# Fitting a nanobody around a lysine on a nitroreductase

Our story began with a lysine, set in a loop just ahead of a strand, offering a long hydrocarbon stem to lean on and a positive tip to pair with. It belonged to our target, a nitroreductase from Mycolicibacter engbaekii, and the binder was a 117-residue nanobody.

The target sequence: MTRAVNGVLTRRIRRGGRLLGNTYGLVLTTVGRRTGTLRSTPVSYFPDGDGRWLIVASAAGAPKNPAWFFNLAAHPDKVQIELPDRTVAVRAEQLHGHQRDVAWQQISSTSKLFQRYAQKTDRELPVILLTEQRAAQES

The starting nanobody: QVQLVESGGGLVQSGDSLRLSCTASGRTVRFDFRGWYRQAPGKRRELVADISSGGTTKYADSVKGRFTISRDNTKDTVYLQMNSLKPEDTAVYYCNALNFNEKEAYWGKGTQVTVSS

In silico complex, binder last:
Amino acid sequence: MTRAVNGVLTRRIRRGGRLLGNTYGLVLTTVGRRTGTLRSTPVSYFPDGDGRWLIVASAAGAPKNPAWFFNLAAHPDKVQIELPDRTVAVRAEQLHGHQRDVAWQQISSTSKLFQRYAQKTDRELPVILLTEQRAAQES
Amino acid sequence: QVQLVESGGGLVQSGDSLRLSCTASGRTVRFDFRGWYRQAPGKRRELVADISSGGTTKYADSVKGRFTISRDNTKDTVYLQMNSLKPEDTAVYYCNALNFNEKEAYWGKGTQVTVSS
């Protein structure tokens, strides 16, 4: 995804617009696993209840996981998402087994685009749960 | 703007301790994370330790139990206590601070740590 396309999609998300396949979008900010720099990219998401968002490391069906997947693995507690009306600190967790299967069934049943991404590759697309980090230390 | 200044590096022998300091100066900003990376000759820069604004710490596996990150917010300073140093800890150590809202990462110029056998 080119820098110009990312800019367009980021602005669309900020205005409350949808991404490809009429999906909800967020701007995901991660920390580069080696560089320590902040990296932001637009990503489709699927709601999973209050303070919970699902994202898929699909890379549009490419054979390799996107860079942000590896950034999340290295720094799962250093993640921010931007929604149209707020920014939220989150913790990332890759779902496995039954939890992954349930989430994938929900995603694939609502998105033909993500069904097609999975069909384009032999790798199992990682499903990542983002959970809001409400600061307990504020209490 | 914001500047990060490291101190405390040097030459020591295997088994020794060092304490690195990183003081932030310039424009006052909130940092979401502060931490330390290191880069040894011929190797990629790697995370050593960090601490969140809420106090949560994280360490590289290679330094767990030997290194401790801490902070003094009244001095805008973060410390890395490095115990039981090994030759493989030899590297330039860089401090780092992140501000997610401004999308900014700040870096110090680095301090050399050399551990002789």
């Amino acid at each position: 995804m080119t820098r110009a396309v990312n800019g367009v999609l980021t602005r669309r998300i900020r205005r409350g617009g949808r991404l490809l396949g009429n999906t909800y979008g967020l701007v995901l900010t991660t920390v580069g696993r080696r560089t320590g720099t902040l990296r932001s990219t637009p990503v489709s998401y699927f709601p999973d209840g209050d303070g919970r968002w699902l994202i898929v490391a699909s890379a549009a069906g490419a054979p390799k996981n996107p860079a942000w997947f590896f950034n999340l693995a290295a720094h799962p507690d250093k993640v921010q998402i931007e929604l149209p009306d707020r920014t939220v600190a989150v913790r990332a967790e890759q779902l496995h087994g039954h939890q992954r299967d349930v989430a994938w069934q929900q995603i694939s049943s609502t998105s033909k685009l993500f069904q097609r991404y999975a069909q384009k590759t032999d790798r199992e697309l990682p499903v990542i749960l983002l959970t809001e980090q409400r600061a307990a230390q504020e209490s | 703007q914001v500047q990060l200044v490291e101190s405390g590096g040097g030459l020591v022998q295997s088994g020794d301790s060092l304490r690195l300091s990183c003081t932030a100066s310039g424009r006052t900003v909130r940092f979401d994370f502060r931490g330390w990376y290191r880069q040894a000759p011929g190797k990629r820069r790697e995370l050593v330790a960090d601490i969140s604004s809420g106090g949560t710490t994280k360490y590289a596996d290679s330094v767990k139990g030997r290194f401790t990150i801490s902070r003094d917010n009244t001095k805008d300073t973060v410390y890395l206590q490095m115990n039981s140093l090994k030759p493989e800890d030899t590297a330039v150590y860089y401090c780092n601070a992140l501000n997610f809202n401004e999308k900014e990462a700040y870096w110090g110029k680095g301090t050399q740590v050399t551990v002789s056998s």

Numbering ran sequentially along each chain, without an antibody scheme. Nothing was measured in a lab: every structure and every outcome was a computed prediction.

That lysine was the target's Lys78. At the start, the binder's Asp50 formed a salt bridge with it, while Phe33 and Phe100 lay against it. Nearby, the binder's Leu98 covered the target's Val31 and Leu38. In each round, a script edited the best design so far, which we'll call the template.

## Round 1

We began with tryptophan in place of Phe33, in CDR1, and leucine in place of both Phe100 and Asn101, in CDR3. This binder was a stronger predicted hit and became the template.

Trp33 kept the contact with the target's Lys78, lay against Asp77 and hydrogen-bonded to its backbone, which a phenylalanine ring cannot do. Leu100 touched fewer residues than Phe100 had, but both new leucines made backbone hydrogen bonds to the target's Gln80, and Leu101 reached Thr87 and Val88. The binder's Lys58 also traded a hydrogen bond to the target's Ala74 backbone for a salt bridge with Asp77. No single edit could claim the credit.

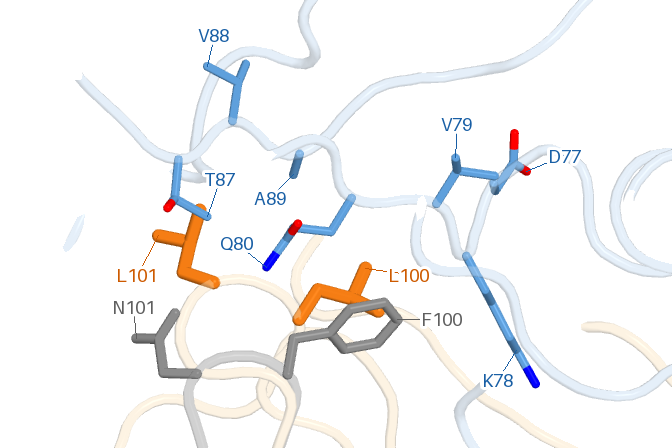
Leucines in place of Phe100 and Asn101 near the target's Lys78, Gln80 and Val88, with old side chains gray, new ones orange and target residues blue. Only one of the repeated predictions is pictured each time, with dashes for its possible hydrogen bonds; the discussion ignores those that don't recur across predictions.

## Round 2

Following the edit to arginine in place of Leu101, the complex showed impaired binding in the model. Leucine had rested on the target's Thr87 and Val88 and bonded to Gln80 through its backbone. Arginine only grazed Gln80 and Thr87, suggesting that a long, charged chain suited this patch poorly.

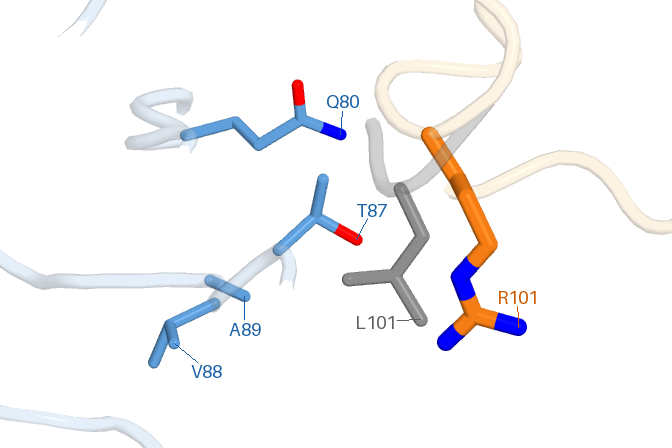
Arginine in place of Leu101, beside the target's Gln80, Thr87 and Val88.

## Round 3

With phenylalanine in place of Leu101, the predicted affinity fell. The ring met the target's Thr87, but the Val88 contact and the hydrogen bond to Gln80 disappeared. Being hydrophobic was apparently not enough, and shape mattered too.

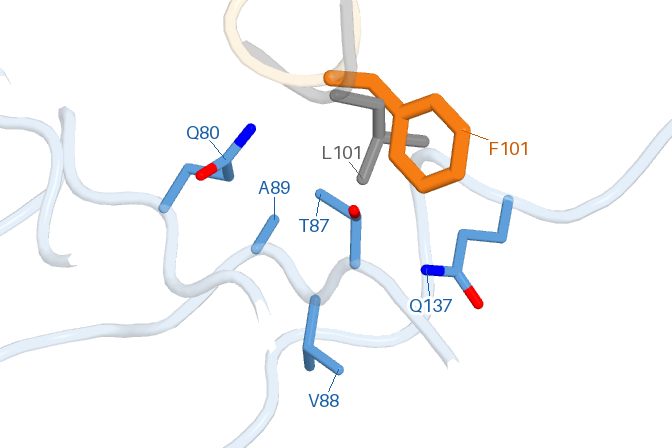
Phenylalanine in place of Leu101, beside the target's Gln80, Thr87 and Val88.

## Round 4

For methionine in place of Glu104, in CDR3, the model returned essentially unaltered binding. Both side chains merely brushed the target's Leu38, so a greasier one probably had little to grip. We kept the template.

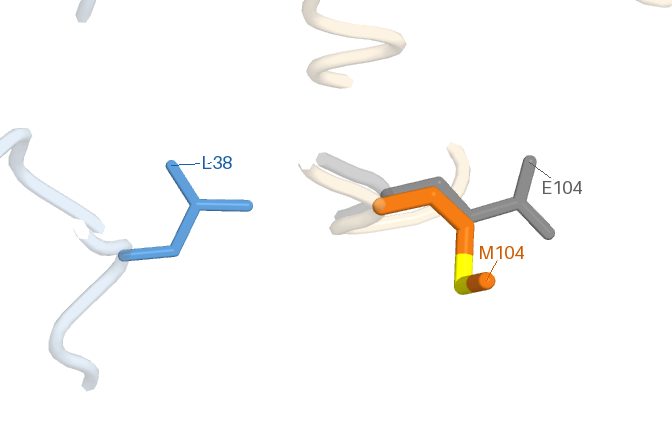
Methionine in place of Glu104, near the target's Leu38.

## Round 5

The variant with tyrosine in place of Leu100 and proline in place of Leu101 looked like a far worse binder in the prediction. The model could not place it reliably. Both leucines had made backbone hydrogen bonds to the target's Gln80, and proline lacks a backbone NH to donate, but the bulkier tyrosine could also have been responsible.

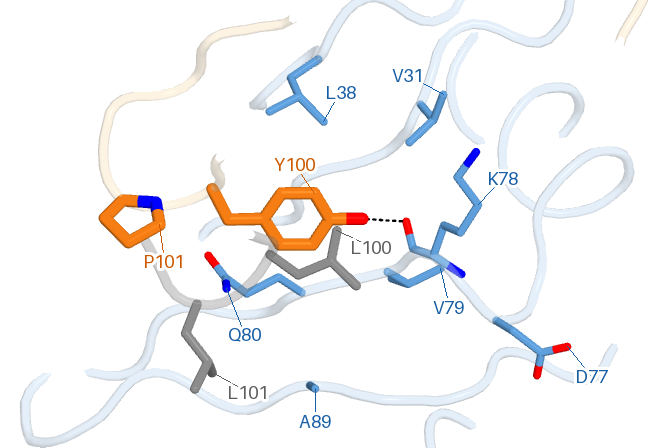
Tyrosine and proline in place of Leu100 and Leu101, near the target's Lys78 and Gln80.

## Round 6

The computed effect of glutamine in place of Leu101, together with tryptophan in place of Glu104, was strongly negative. No trustworthy pose emerged. Losing leucine's contacts with the target's Thr87 and Val88 was a plausible cause, though a large ring near Leu38 might have contributed.

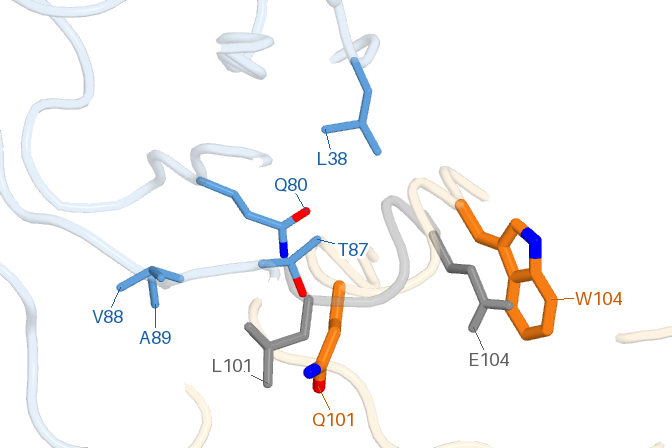
Glutamine in place of Leu101 and tryptophan in place of Glu104, with the target's Leu38, Gln80 and Val88.

## Round 7

The binder with alanine in place of Lys103, in CDR3, was a stronger predicted hit and took over as the template.

The lysine had lain on the target's Gln80 and formed a salt bridge with Glu82, but it also sat near the positive Arg14. Alanine only skimmed Thr29, Leu38 and Gln80. Meanwhile, the binder's Leu100 gained the target's Ala89, Leu98 sat on Leu38, and Leu101 now lay against Val88, Ala89, Arg134 and Ala135. Shedding bulk and repulsion may have let the loop settle, outweighing the lost salt bridge.

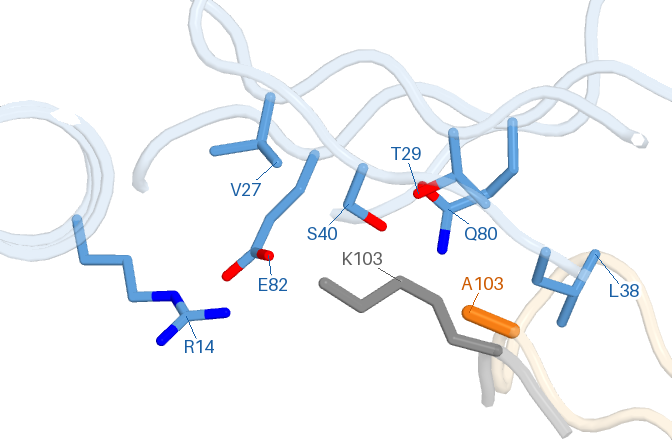
Alanine in place of Lys103, among the target's Arg14, Gln80 and Glu82.

## Round 8

Next came serine in place of Asp32 in CDR1, glycine in place of Lys58 in CDR2, and arginine in place of Leu98 in CDR3. Following these edits, the complex showed severely impaired predicted binding.

Asp32 had paired with the target's Arg134, Lys58 with Asp77, and Leu98 had touched Leu38 and Lys78. The edits removed both charge pairings and put a positive group where it might repel Lys78. With the pose uncertain, their shares could not be separated.

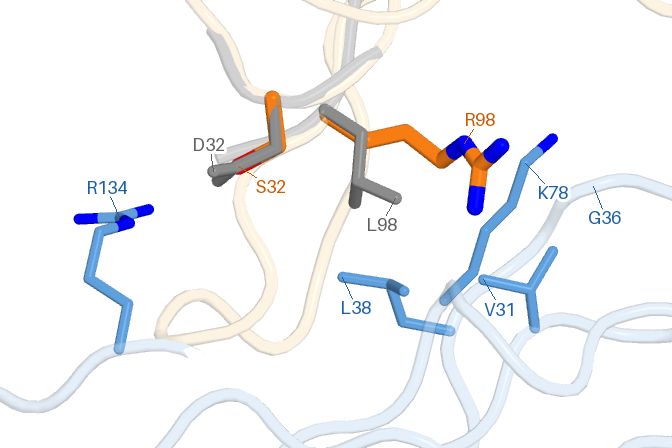
Serine in place of Asp32 and arginine in place of Leu98, laid onto the earlier design's pose near the target's Leu38, Lys78 and Arg134.

## Round 9

With glutamate in place of Leu101, the modelled affinity dropped sharply. Its backbone hydrogen-bonded to the target's Gln80 and Thr87, yet the packing against Val88, Ala89, Arg134 and Ala135 was gone. No salt bridge to Arg134 appeared either. Backbone bonds evidently could not replace a well-fitted nonpolar side chain.

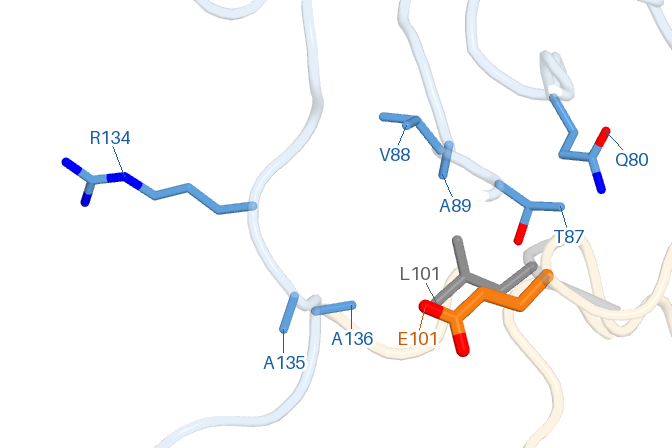
Glutamate in place of Leu101, near the target's Gln80, Val88, Ala89 and Arg134.

## Round 10

For serine in place of Leu98, the model predicted greatly impaired binding. Leucine had spanned the target's Leu38 and Lys78, whereas the serine variant found no dependable docking position. A small polar side chain was presumably unable to cover that surface.

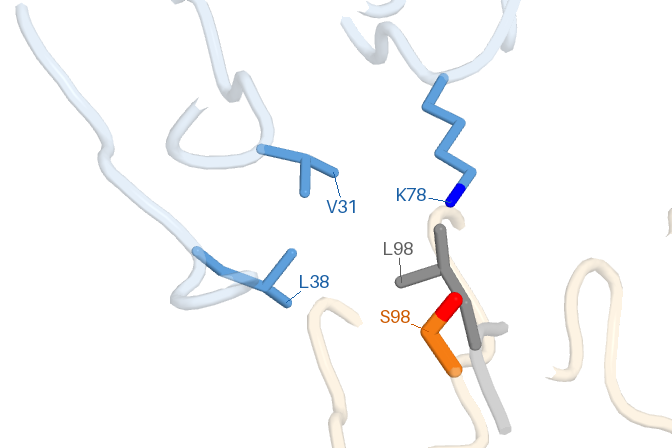
Serine in place of Leu98, near the target's Val31, Leu38 and Lys78.

## Round 11

The variant with histidine in place of Arg30, in CDR1, looked neither better nor worse in predicted binding. Arginine had sat close to the like-charged Arg134 of the target, and histidine rested against it. Easing that apparent repulsion brought no clear benefit, so Arg30 stayed.

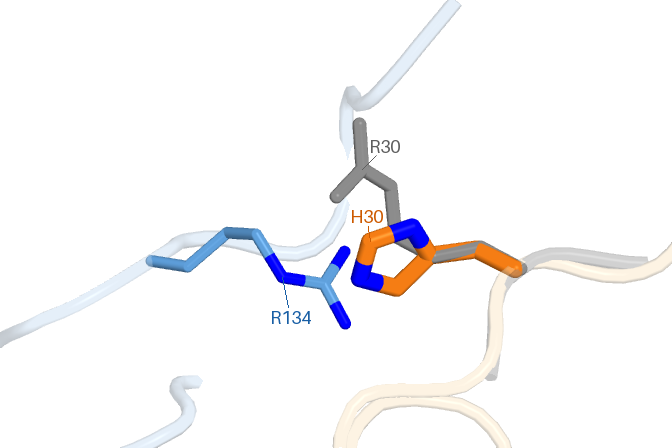
Histidine in place of Arg30, beside the target's Arg134.

## Round 12

The predicted effect of asparagine in place of Lys58 was heavily negative. Shorter and uncharged, asparagine lost the salt bridge to the target's Asp77 and found no lasting partner. The binder's Leu98 also slipped off the target's Leu38, hinting that this charge pair steadied the wider interface.

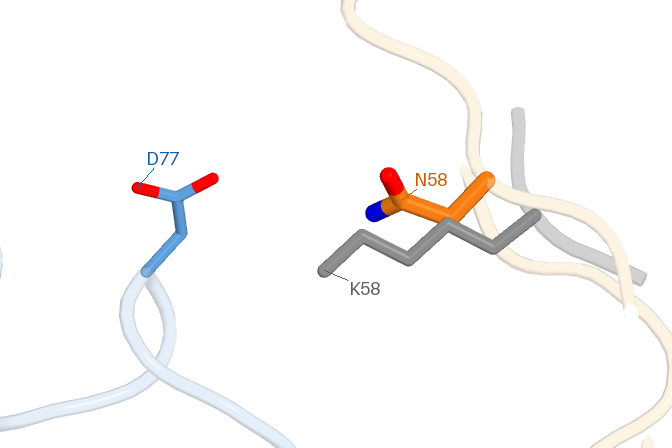
Asparagine in place of Lys58, near the target's Asp77.

## Round 13

The binder with phenylalanine in place of Leu100, proline in place of Ala103 and serine in place of Ala105 was a far weaker predicted hit. In the template, Leu100 had touched the target's Lys78 and Ala89, while Ala105 lay on Leu38 and Ala103 lightly met it. Added bulk, stiffness or polarity could each have upset CDR3, but the model offered no firm pose to tell us which.

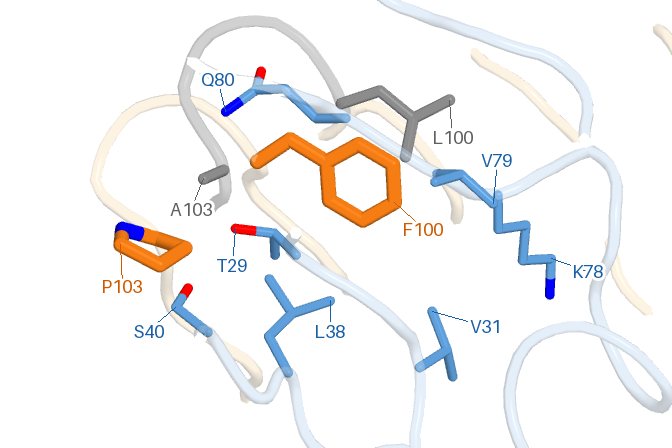
Phenylalanine in place of Leu100 and proline in place of Ala103, near the target's Leu38, Lys78 and Gln80.

## Round 14

Following edits to phenylalanine in place of both Trp33 and Leu101, the complex showed much poorer computed binding. Phe33 still lay on the target's Asp77 and Lys78, but lacked tryptophan's hydrogen bond. Phe101 touched only Thr87, as in round 3, and the binder's Leu98 and Leu100 lost the target's Leu38 and Ala89, respectively. Phe101 had already done harm alone, so the cost of losing tryptophan remained unknown.

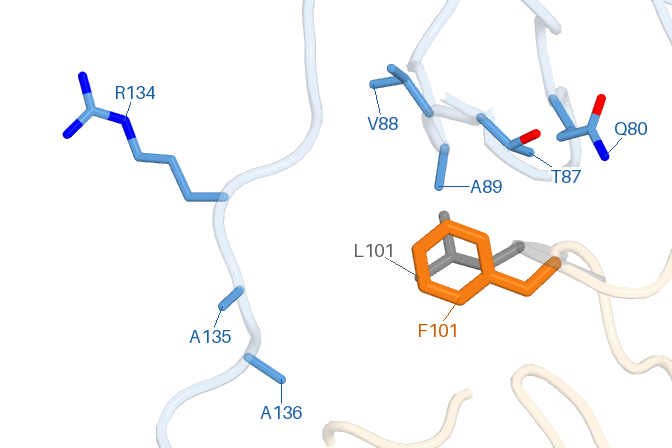
Phenylalanine in place of Leu101, near the target's Thr87, Val88, Ala89 and Arg134.

## Round 15

With alanine in place of Asn99 and glutamine in place of Glu104, both in CDR3, the predicted affinity rose, and both edits entered the template. Neither residue at 99 held a steady target contact, and both at 104 just grazed the target's Leu38. The binder's Leu98 regained the target's Val31, but the edited residues' own contacts did not explain the gain.

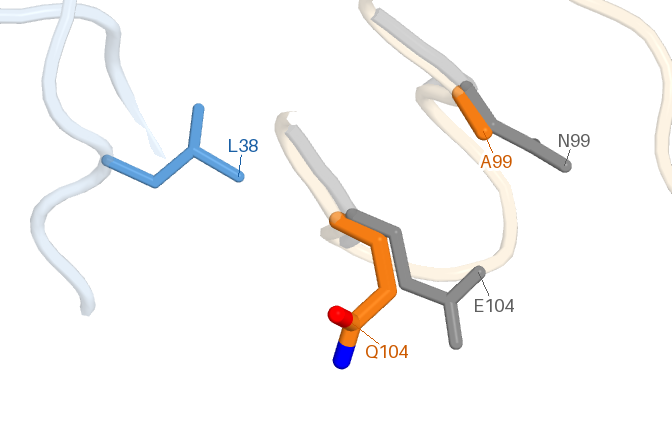
Alanine in place of Asn99 and glutamine in place of Glu104, with the target's Leu38.

## What this target asked of a binder

The round 15 design was the best overall, with a confidently modelled interface and far better predicted binding than the start. It carried Trp33, Ala99, Leu100, Leu101, Ala103 and Gln104.

Its sequence: QVQLVESGGGLVQSGDSLRLSCTASGRTVRFDWRGWYRQAPGKRRELVADISSGGTTKYADSVKGRFTISRDNTKDTVYLQMNSLKPEDTAVYYCNALALLEAQAYWGKGTQVTVSS

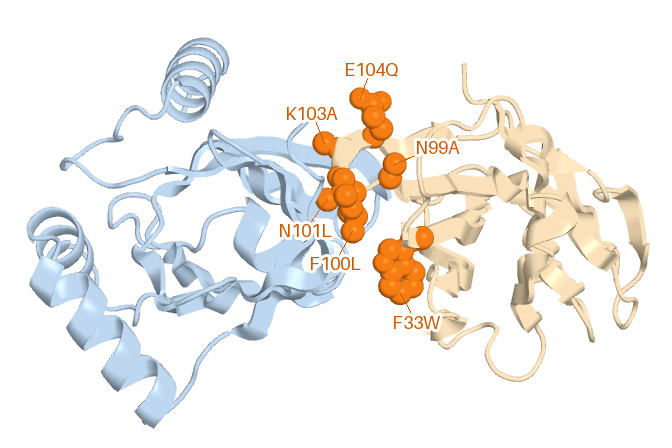
The final complex, with the target pale blue, the binder pale orange and side chains that differ from the start as orange spheres.

The predictions favored branched, nonpolar side chains in CDR3. The binder's Leu98 covered the target's Val31, Leu38 and Lys78, while Leu101 fitted against Val88, Ala89 and Arg134 through Ala136. Between them, Leu100 joined Leu101 in backbone bonding to the target's Gln80. Leu100 and Trp33 both flanked the target's Lys78, although neither was tested alone.

Around this core, the models favored complementary charges, most clearly the binder's Lys58 opposite the target's Asp77. The binder's Asp50 and Asp32 paired with the target's Lys78 and Arg134, though their worth was never isolated. A small alanine was preferred to lysine at binder position 103, while positions 30 and 104 tolerated the single edits tried.

Finally, the predictions argued against a charged or aromatic side chain at 101, a small polar one at 98, and giving up the long, positive lysine at 58.